# Mutating an antibody Fv against a CUT domain-containing protein

The target is a CUT domain-containing protein from Protostomia, possibly just one domain of it.

Target sequence: GHSAENDYMAPNNVNKNVENNQELDTFEITTKVKEVLQFHNLGQKLFGEAVLGLSQGSVSELLSKPKPWHMLSLKGREPFLKMHLWLLDPLSISRLK

Starting heavy chain (HC) and light chain (LC), each numbered sequentially: VH: QVQLVQSGAEVKKPGSSVKVSCKASGGSISDYVISWVRQAPGQGLEWMGWIVLIENLANYAQKFQGRVIITADESSNTAYMELNSLKSEDTAVYYCAKDKIPDDELVLLVGSGPLDIWGQGTMVTVSS VL: DIVLTQTPLSLPVSLGDQASISCRSSQSLEDEKGNAYLHWYLQKPGQSPKLLIYKVSNRFSGVPDRFSGSGSGTDFTLKISRVEAEDLGVYFCSQLGSGLALTFGAGTKLELK

A model of the two together, with the target as the first chain:
Amino acid sequence: GHSAENDYMAPNNVNKNVENNQELDTFEITTKVKEVLQFHNLGQKLFGEAVLGLSQGSVSELLSKPKPWHMLSLKGREPFLKMHLWLLDPLSISRLK
Amino acid sequence: QVQLVQSGAEVKKPGSSVKVSCKASGGSISDYVISWVRQAPGQGLEWMGWIVLIENLANYAQKFQGRVIITADESSNTAYMELNSLKSEDTAVYYCAKDKIPDDELVLLVGSGPLDIWGQGTMVTVSS
Amino acid sequence: DIVLTQTPLSLPVSLGDQASISCRSSQSLEDEKGNAYLHWYLQKPGQSPKLLIYKVSNRFSGVPDRFSGSGSGTDFTLKISRVEAEDLGVYFCSQLGSGLALTFGAGTKLELK
């Protein structure tokens, strides 16, 4: 199993606990993430570090130029699954603030 | 109005598997988050996982990861929970329960509602 | 992980007593709008759990007004103003935990002295 590092964002601690049986629309997910961040006046750096465990440069690239799901390796799919779960969690915003 | 009816009691041997069904009536299962919760005799409630059919997404408690599979079939309006590699400590009543997916938020939110409807429970006894 | 601590674990009462049950979380349960996703259930002997109170203070349909919930942040309370025989059983609090996992408190058994 993965290390259970407790981020303040709940979805990151359950990567192995979540089954996704369909392709995710990486463009739609990143679009929704950017919209939610903008609506709540939250920066991509904070989001990337807290939710994805990624540097600012990496998260900026991921959000601006997401690859389609079928072009991603298993590891490359992880950030999009984390973003998907983050969007479903009603405590996501309060945990970032 | 909404009801969740579960399959009948089961007696299982250690090492086997059990699959419990949870059939919804009075609504479509695709409108719900279905959770599975178990209760060992004389013990409290233990969340096992949920499924959101419309998102084709299941989430499992860490304790059960690798042993539990939660699925749903829209055509039969039924959710399923399968627990593998059964042990005597898995003897428990297994419940399904639902909350409603909110449809008036900026994005879909899971777990924001309470478990408002519960199935009747399915006793699973694991004995040698 | 978010831990829910219920106290007491056993609450002996006489009929007509006021009862108070505490549920404390290790982290705030409030979203950015001030909603807290803390719910209360009653499980009577031999029955499935039933929802009593949702989002701290909202009584579910058919729940008598002698039940009330209050609290904020990390501290929540369920009160029964005058205990009746039908109120006996085990009370559980629940909340949305880390990773979209649901968690339950250990339960409080309301029982006759």

Every structure and outcome here is a model's prediction, not an experimental result.

## Trial 1

Does HC L108R + HC L109R + LC E30V leave predicted affinity intact? No, it actually increases.

HC Arg109 keeps leucine's contact with target Pro90 and adds Leu88, while HC Arg108 loosens its hold on Leu88. LC Val30 retains a backbone hydrogen bond to target Ser94. No single mutation can take the credit, and all three enter the parent, the best design so far.

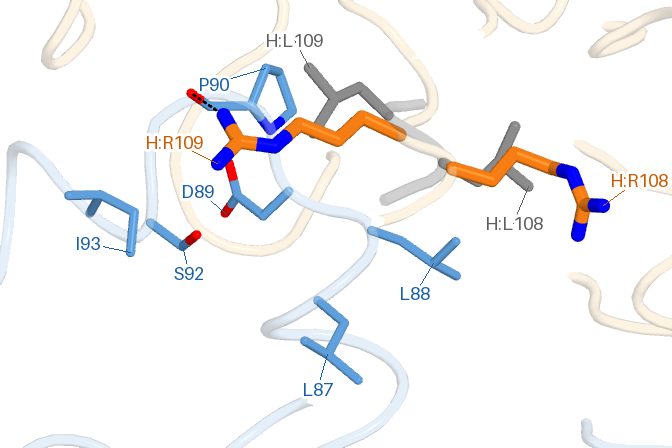
HC L109R and L108R near target Leu88 and Pro90, with old side chains gray, new ones orange and target residues blue. Only one of the repeated predictions is pictured each time, with dashes for its possible hydrogen bonds; some don't hold up in repeat predictions, and the text doesn't count them.

## Trial 2

How does LC L100A + LC A101R compare with the parent in predicted affinity? It falls short.

LC Leu100 rested against target Leu88 and Asp89, but alanine only grazes Asp89. LC Arg101 adds a hydrogen bond to target Asn13, while the binder shifts and HC Asn56 loses its backbone bond to Asn21. The losses may outweigh the gain, and the parent stays.

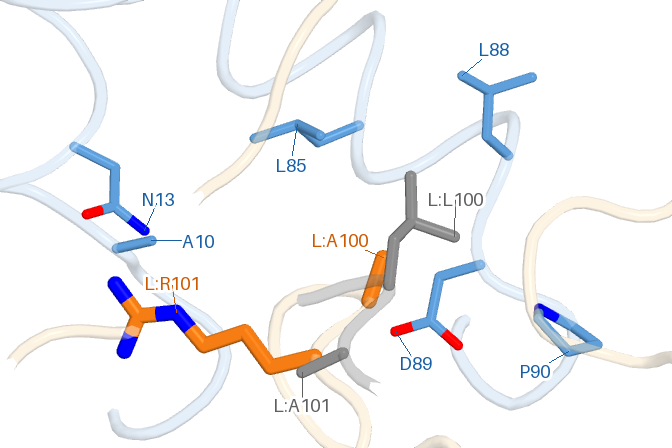
LC L100A and A101R with target Asn13, Leu88 and Asp89.

## Trial 3

What does HC R109L + LC E32R do to predicted affinity? It reduces it sharply.

In the parent, HC Arg109 meets target Leu88 and Pro90, and LC Glu32 meets His40 and Ile93. The variant cannot be placed reliably, so its contacts are unknown. Reversing the charge at LC 32 is one plausible cause. Neither mutation is kept.

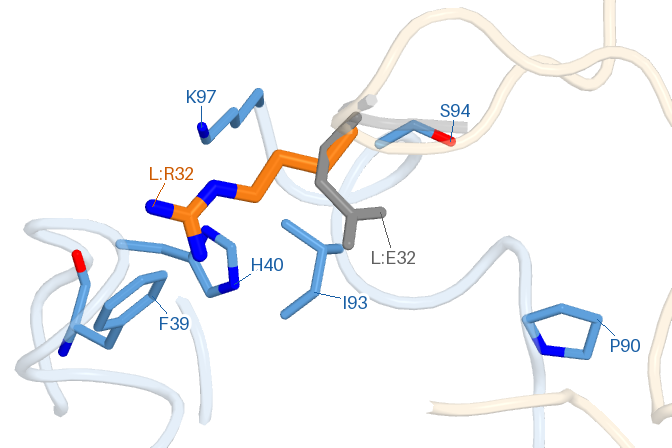
LC E32R, laid onto the parent's pose, near target His40 and Ile93.

## Trial 4

Is predicted affinity unchanged by LC L29V + LC L100A + LC A101R? No, it rises.

The binder shifts. LC Ala100 gives up target Leu88 but sits against Asp89, LC Arg101 hydrogen-bonds to the Asp7 backbone, and HC Trp50 gains Leu85. Only L29V separates this variant from trial 2, so it tips the balance in this combination. Its contacts do not show why, since leucine and valine both merely brush target Leu91. This becomes the parent.

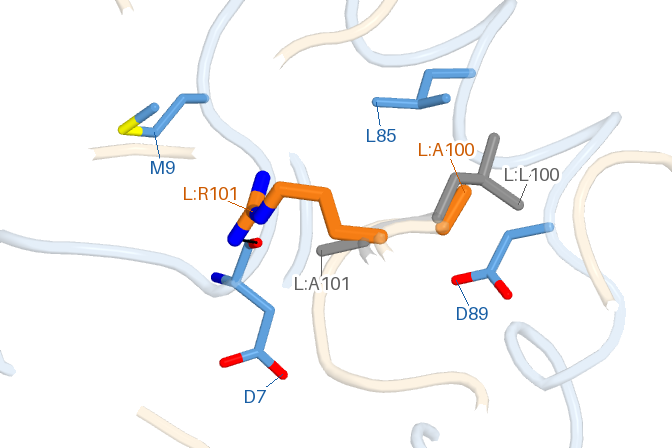
LC L100A and A101R near target Asp7 and Asp89, with the old binder laid onto the new pose.

## Trial 5

How does LC E32D + LC S98L measure up to the parent? Its predicted affinity is lower.

The shorter LC Asp32 keeps target Ile93 but loses His40, suggesting that reach matters as well as charge. LC Leu98 lies closer against target Arg95 than serine did, while HC Arg109 and Ser112 lose contacts with Pro90. The parent stands.

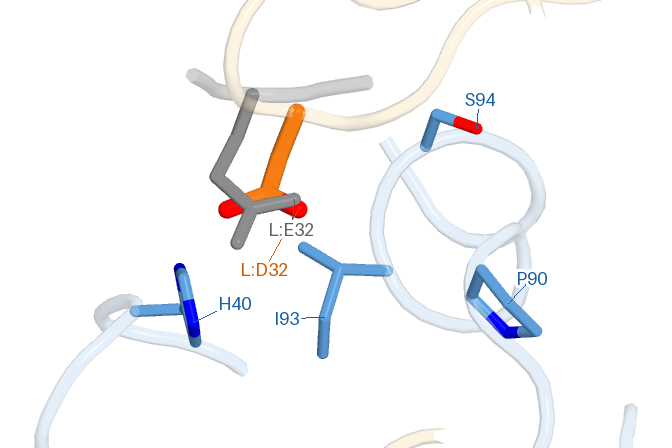
LC E32D with target His40 and Ile93.

## Trial 6

What happens to predicted affinity with HC P102R + LC S98L? It goes up.

LC Leu98 settles against target Asp7 and Arg95, which serine only skimmed, perhaps using the nonpolar parts of their side chains. HC 102 makes no lasting target contact as proline or arginine. Nearby, HC Leu106 gains target Phe39, Arg108 regains Leu88, and Arg109 trades a hydrogen bond to the Pro90 backbone for one to Leu87's. The two effects cannot be separated, and both mutations join the parent.

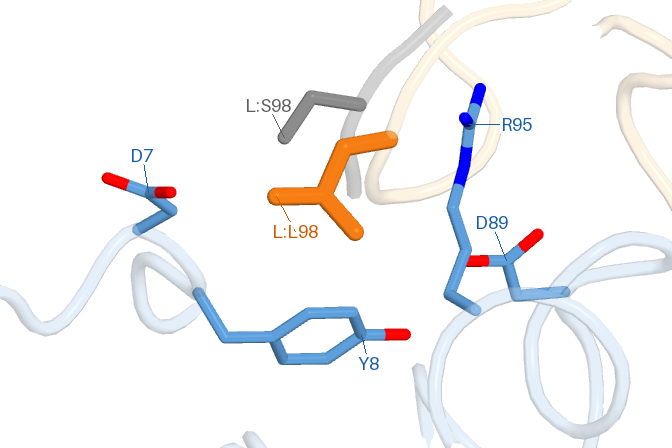
LC S98L with target Asp7 and Arg95.

## Trial 7

Does HC L106K + HC R108F preserve predicted affinity? No, it drops steeply.

HC Leu106 lay against target Val36 and Phe39, with its backbone bonded to Lys32. Lysine holds none of these contacts, probably because a charged tip suits that nonpolar helical patch poorly. HC Phe108 hardly reaches target Leu88, and Arg109 loses its bonds to the target backbone. Both mutations are dropped.

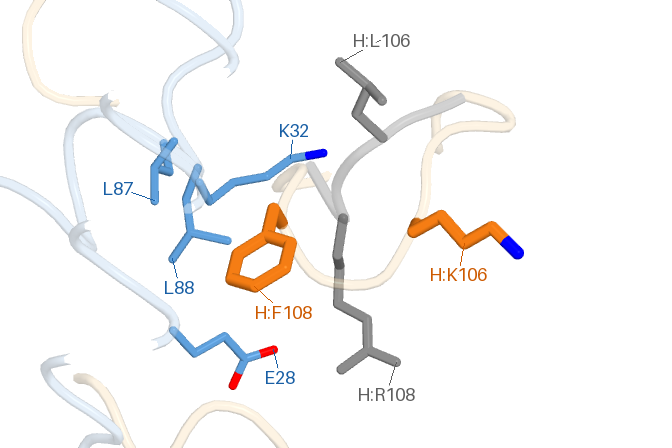
HC L106K and R108F near target Lys32 and Leu88, with the old binder laid onto the new pose.

## Trial 8

How does HC A58T + HC L106Y + HC V107D compare with the parent? Its predicted affinity falls far short.

HC Tyr106 keeps target Val36 and hydrogen-bonds to His40, but loses Phe39. HC Asp107 scarcely meets target Lys32, where valine sat snugly, despite their opposite charges. As the binder shifts, HC 58 swaps its backbone bond from target Asn12 to Asn21. The new polar contacts apparently cannot replace the lost packing, and the parent stays.

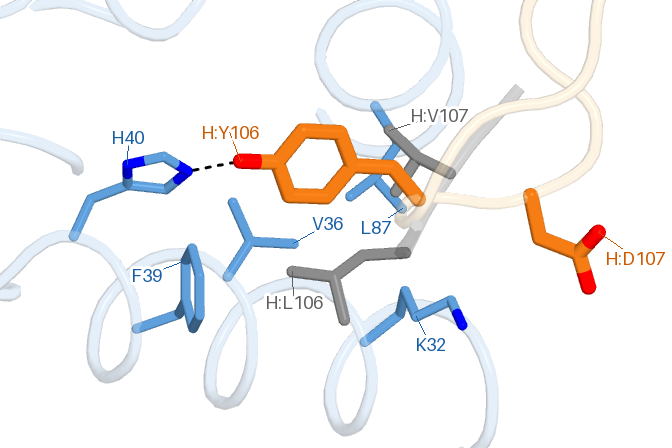
HC L106Y and V107D with target Lys32, Val36, Phe39 and His40.

## Trial 9

What does HC E55G + LC E32N do to predicted affinity? It lowers it greatly.

HC Glu55 hydrogen-bonds to target His84 and leans on Leu88, which glycine has no side chain to do. Asparagine makes LC 32 shorter and neutral beside target His40. No dependable pose emerges, so either loss could be responsible. Neither mutation is retained.

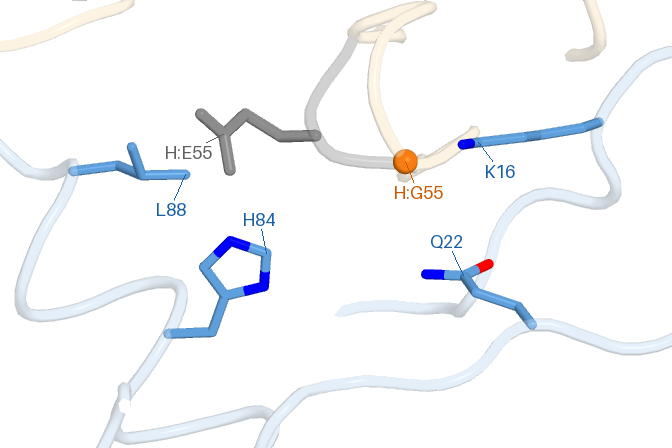
HC E55G, laid onto the parent's pose, near target His84 and Leu88.

## Trial 10

Does LC Q27W + LC D31M + LC E32I leave predicted affinity intact? No, it falls heavily.

The binder adopts a different pose. LC Trp27 moves from the edge of target Arg95 to Glu28 and Ile29, Met31 meets target Gln22, and Ile32 abandons His40 and Ile93. Three hydrophobic replacements may leave CDR-L1 ill suited to its original, partly polar site. The parent is unchanged.

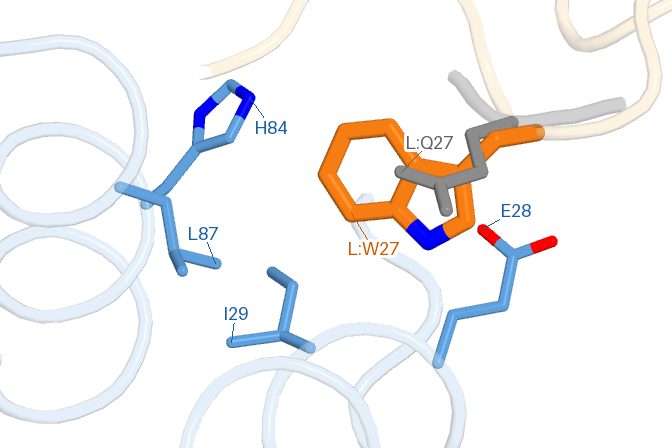
LC Q27W near target Glu28 and Ile29, with the old binder laid onto the new pose.

## Trial 11

Where does HC R108K + HC R109T stand against the parent? It is far behind in predicted affinity.

HC Arg109 hydrogen-bonded to target Ser92 and the backbones of Leu87 and Asp89. The short threonine touches Leu88 and Pro90 but makes none of those bonds. HC Lys108 keeps the positive charge yet draws back from target Leu88. Both losses may contribute, and the arginines stay.

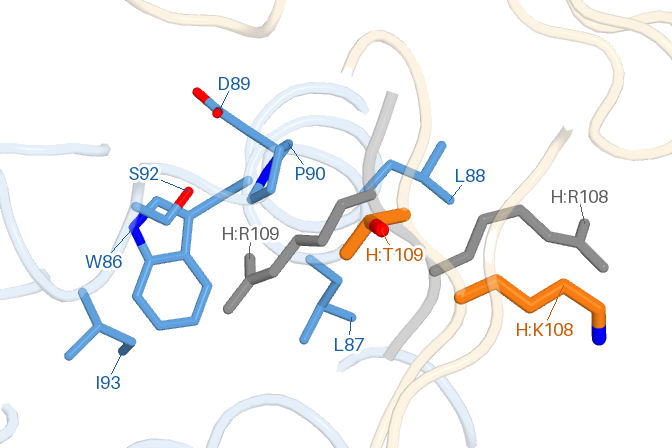
HC R109T and R108K with target Leu87, Leu88, Asp89 and Ser92.

## Trial 12

How does HC N56R + LC S28R + LC G97R affect predicted affinity? It reduces it severely.

In the parent, HC Asn56 and LC Ser28 make backbone bonds to target Val14 and Arg95 respectively, and LC Gly97 also lies near Arg95. Three arginines could bring crowding and charge repulsion, but the variant's placement is too uncertain to tell. None is carried forward.

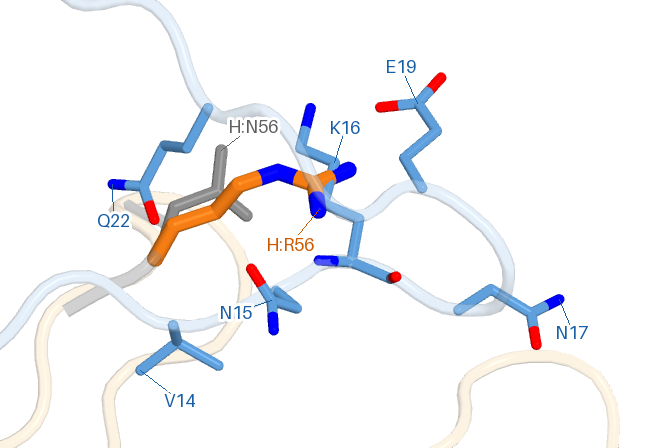
HC N56R, laid onto the parent's pose, near target Val14 and Gln22.

## Trial 13

Does predicted affinity hold with HC R109L + LC E32S + LC L98S? No, it drops a long way.

HC Leu109 keeps target Pro90 but loses arginine's hydrogen bonds. LC Ser32 loses target His40, and Ser98 loses Asp7 and most of its contact with Arg95. The binder shifts, plausibly because several sites loosen together. The parent remains.

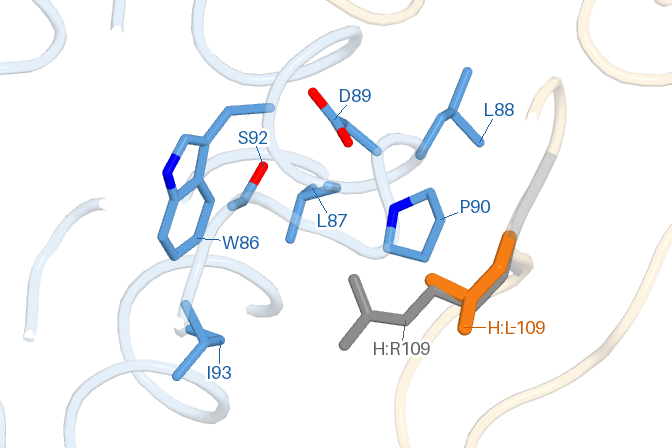
HC R109L with target Leu87, Asp89, Pro90 and Ser92.

## Trial 14

How does HC R109F + LC S28E + LC Y37W compare with the parent in predicted affinity? It matches it closely.

HC Phe109 gives up the hydrogen bonds but lies against target Asp89 and Pro90. LC Glu28 loses the bond to target Arg95, and Trp37 loses tyrosine's contacts with Pro90 and Leu91. The broad phenyl ring might compensate, but the contacts do not really explain the tie. The parent is kept.

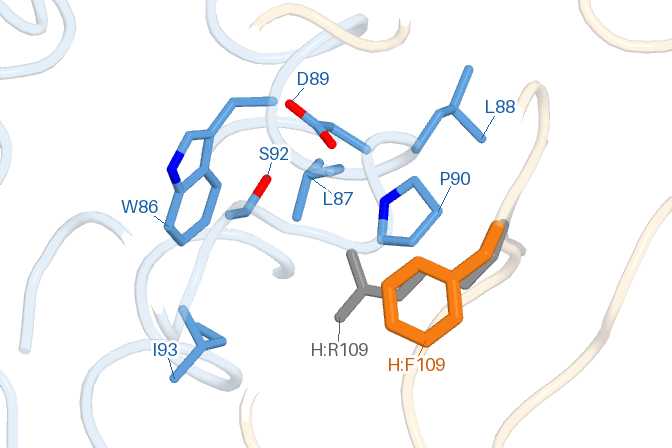
HC R109F with target Asp89, Pro90 and Ser92.

## Trial 15

What does LC E32D + LC L98A + LC A100L do to predicted affinity? It cuts it sharply.

LC Asp32 again misses target His40. LC Ala98 loses target Asp7 and only skims Arg95. LC Leu100 adds target Leu85 while keeping Asp89, apparently too little to offset the two shortened side chains. These mutations are discarded.

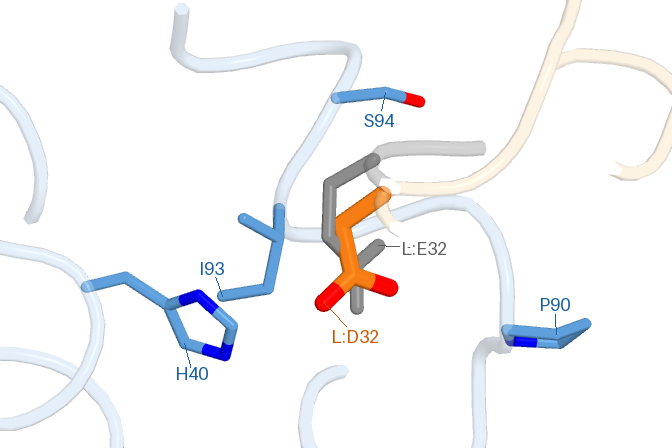
LC E32D beside target His40 and Ile93.

## What the predictions favor

The best design comes from trial 6 and carries HC P102R + L108R + L109R and LC L29V + E30V + S98L + L100A + A101R. It is predicted to bind far better than the start, with moderate confidence in its interface.

Final sequence: VH: QVQLVQSGAEVKKPGSSVKVSCKASGGSISDYVISWVRQAPGQGLEWMGWIVLIENLANYAQKFQGRVIITADESSNTAYMELNSLKSEDTAVYYCAKDKIRDDELVRRVGSGPLDIWGQGTMVTVSS VL: DIVLTQTPLSLPVSLGDQASISCRSSQSVVDEKGNAYLHWYLQKPGQSPKLLIYKVSNRFSGVPDRFSGSGSGTDFTLKISRVEAEDLGVYFCSQLGLGARLTFGAGTKLELK

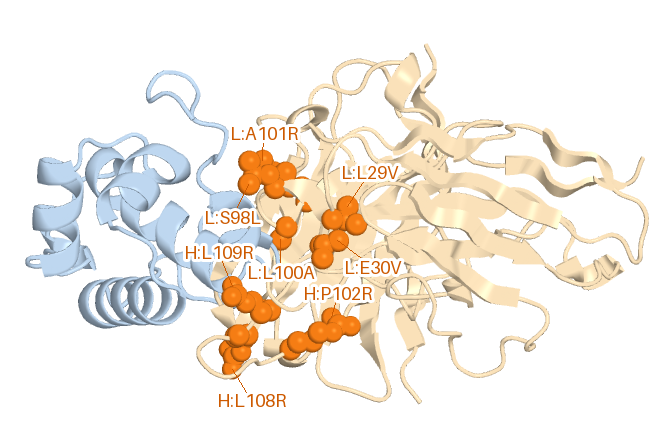
The final complex, with the target pale blue, the binder pale orange and side chains that differ from the start as orange spheres.

Because mutations came in groups, preferences at single positions are inferences. The predictions favor a binder centered on target His84 to Arg95, with HC Val110 bonded backbone to backbone with Leu88. They favor large side chains beside it: arginine at HC 108, and either arginine for hydrogen bonding or possibly phenylalanine for packing at HC 109.

Around this center, they favor aliphatic HC Leu106 against target Val36 and Phe39, HC Val107 against Lys32, and LC Leu98 against Asp7 and Arg95. LC Ala100 and Arg101 are favored when paired with Val29. Glutamates suit the target's histidines, with HC Glu55 at His84 and LC Glu32 at His40. Every variant replacing LC Glu32 fares worse, even with aspartate.

The predictions argue against shortening those glutamates or LC Leu98, putting charged or polar groups at HC 106 and 107, making CDR-L1 broadly hydrophobic, or crowding arginines around target Arg95.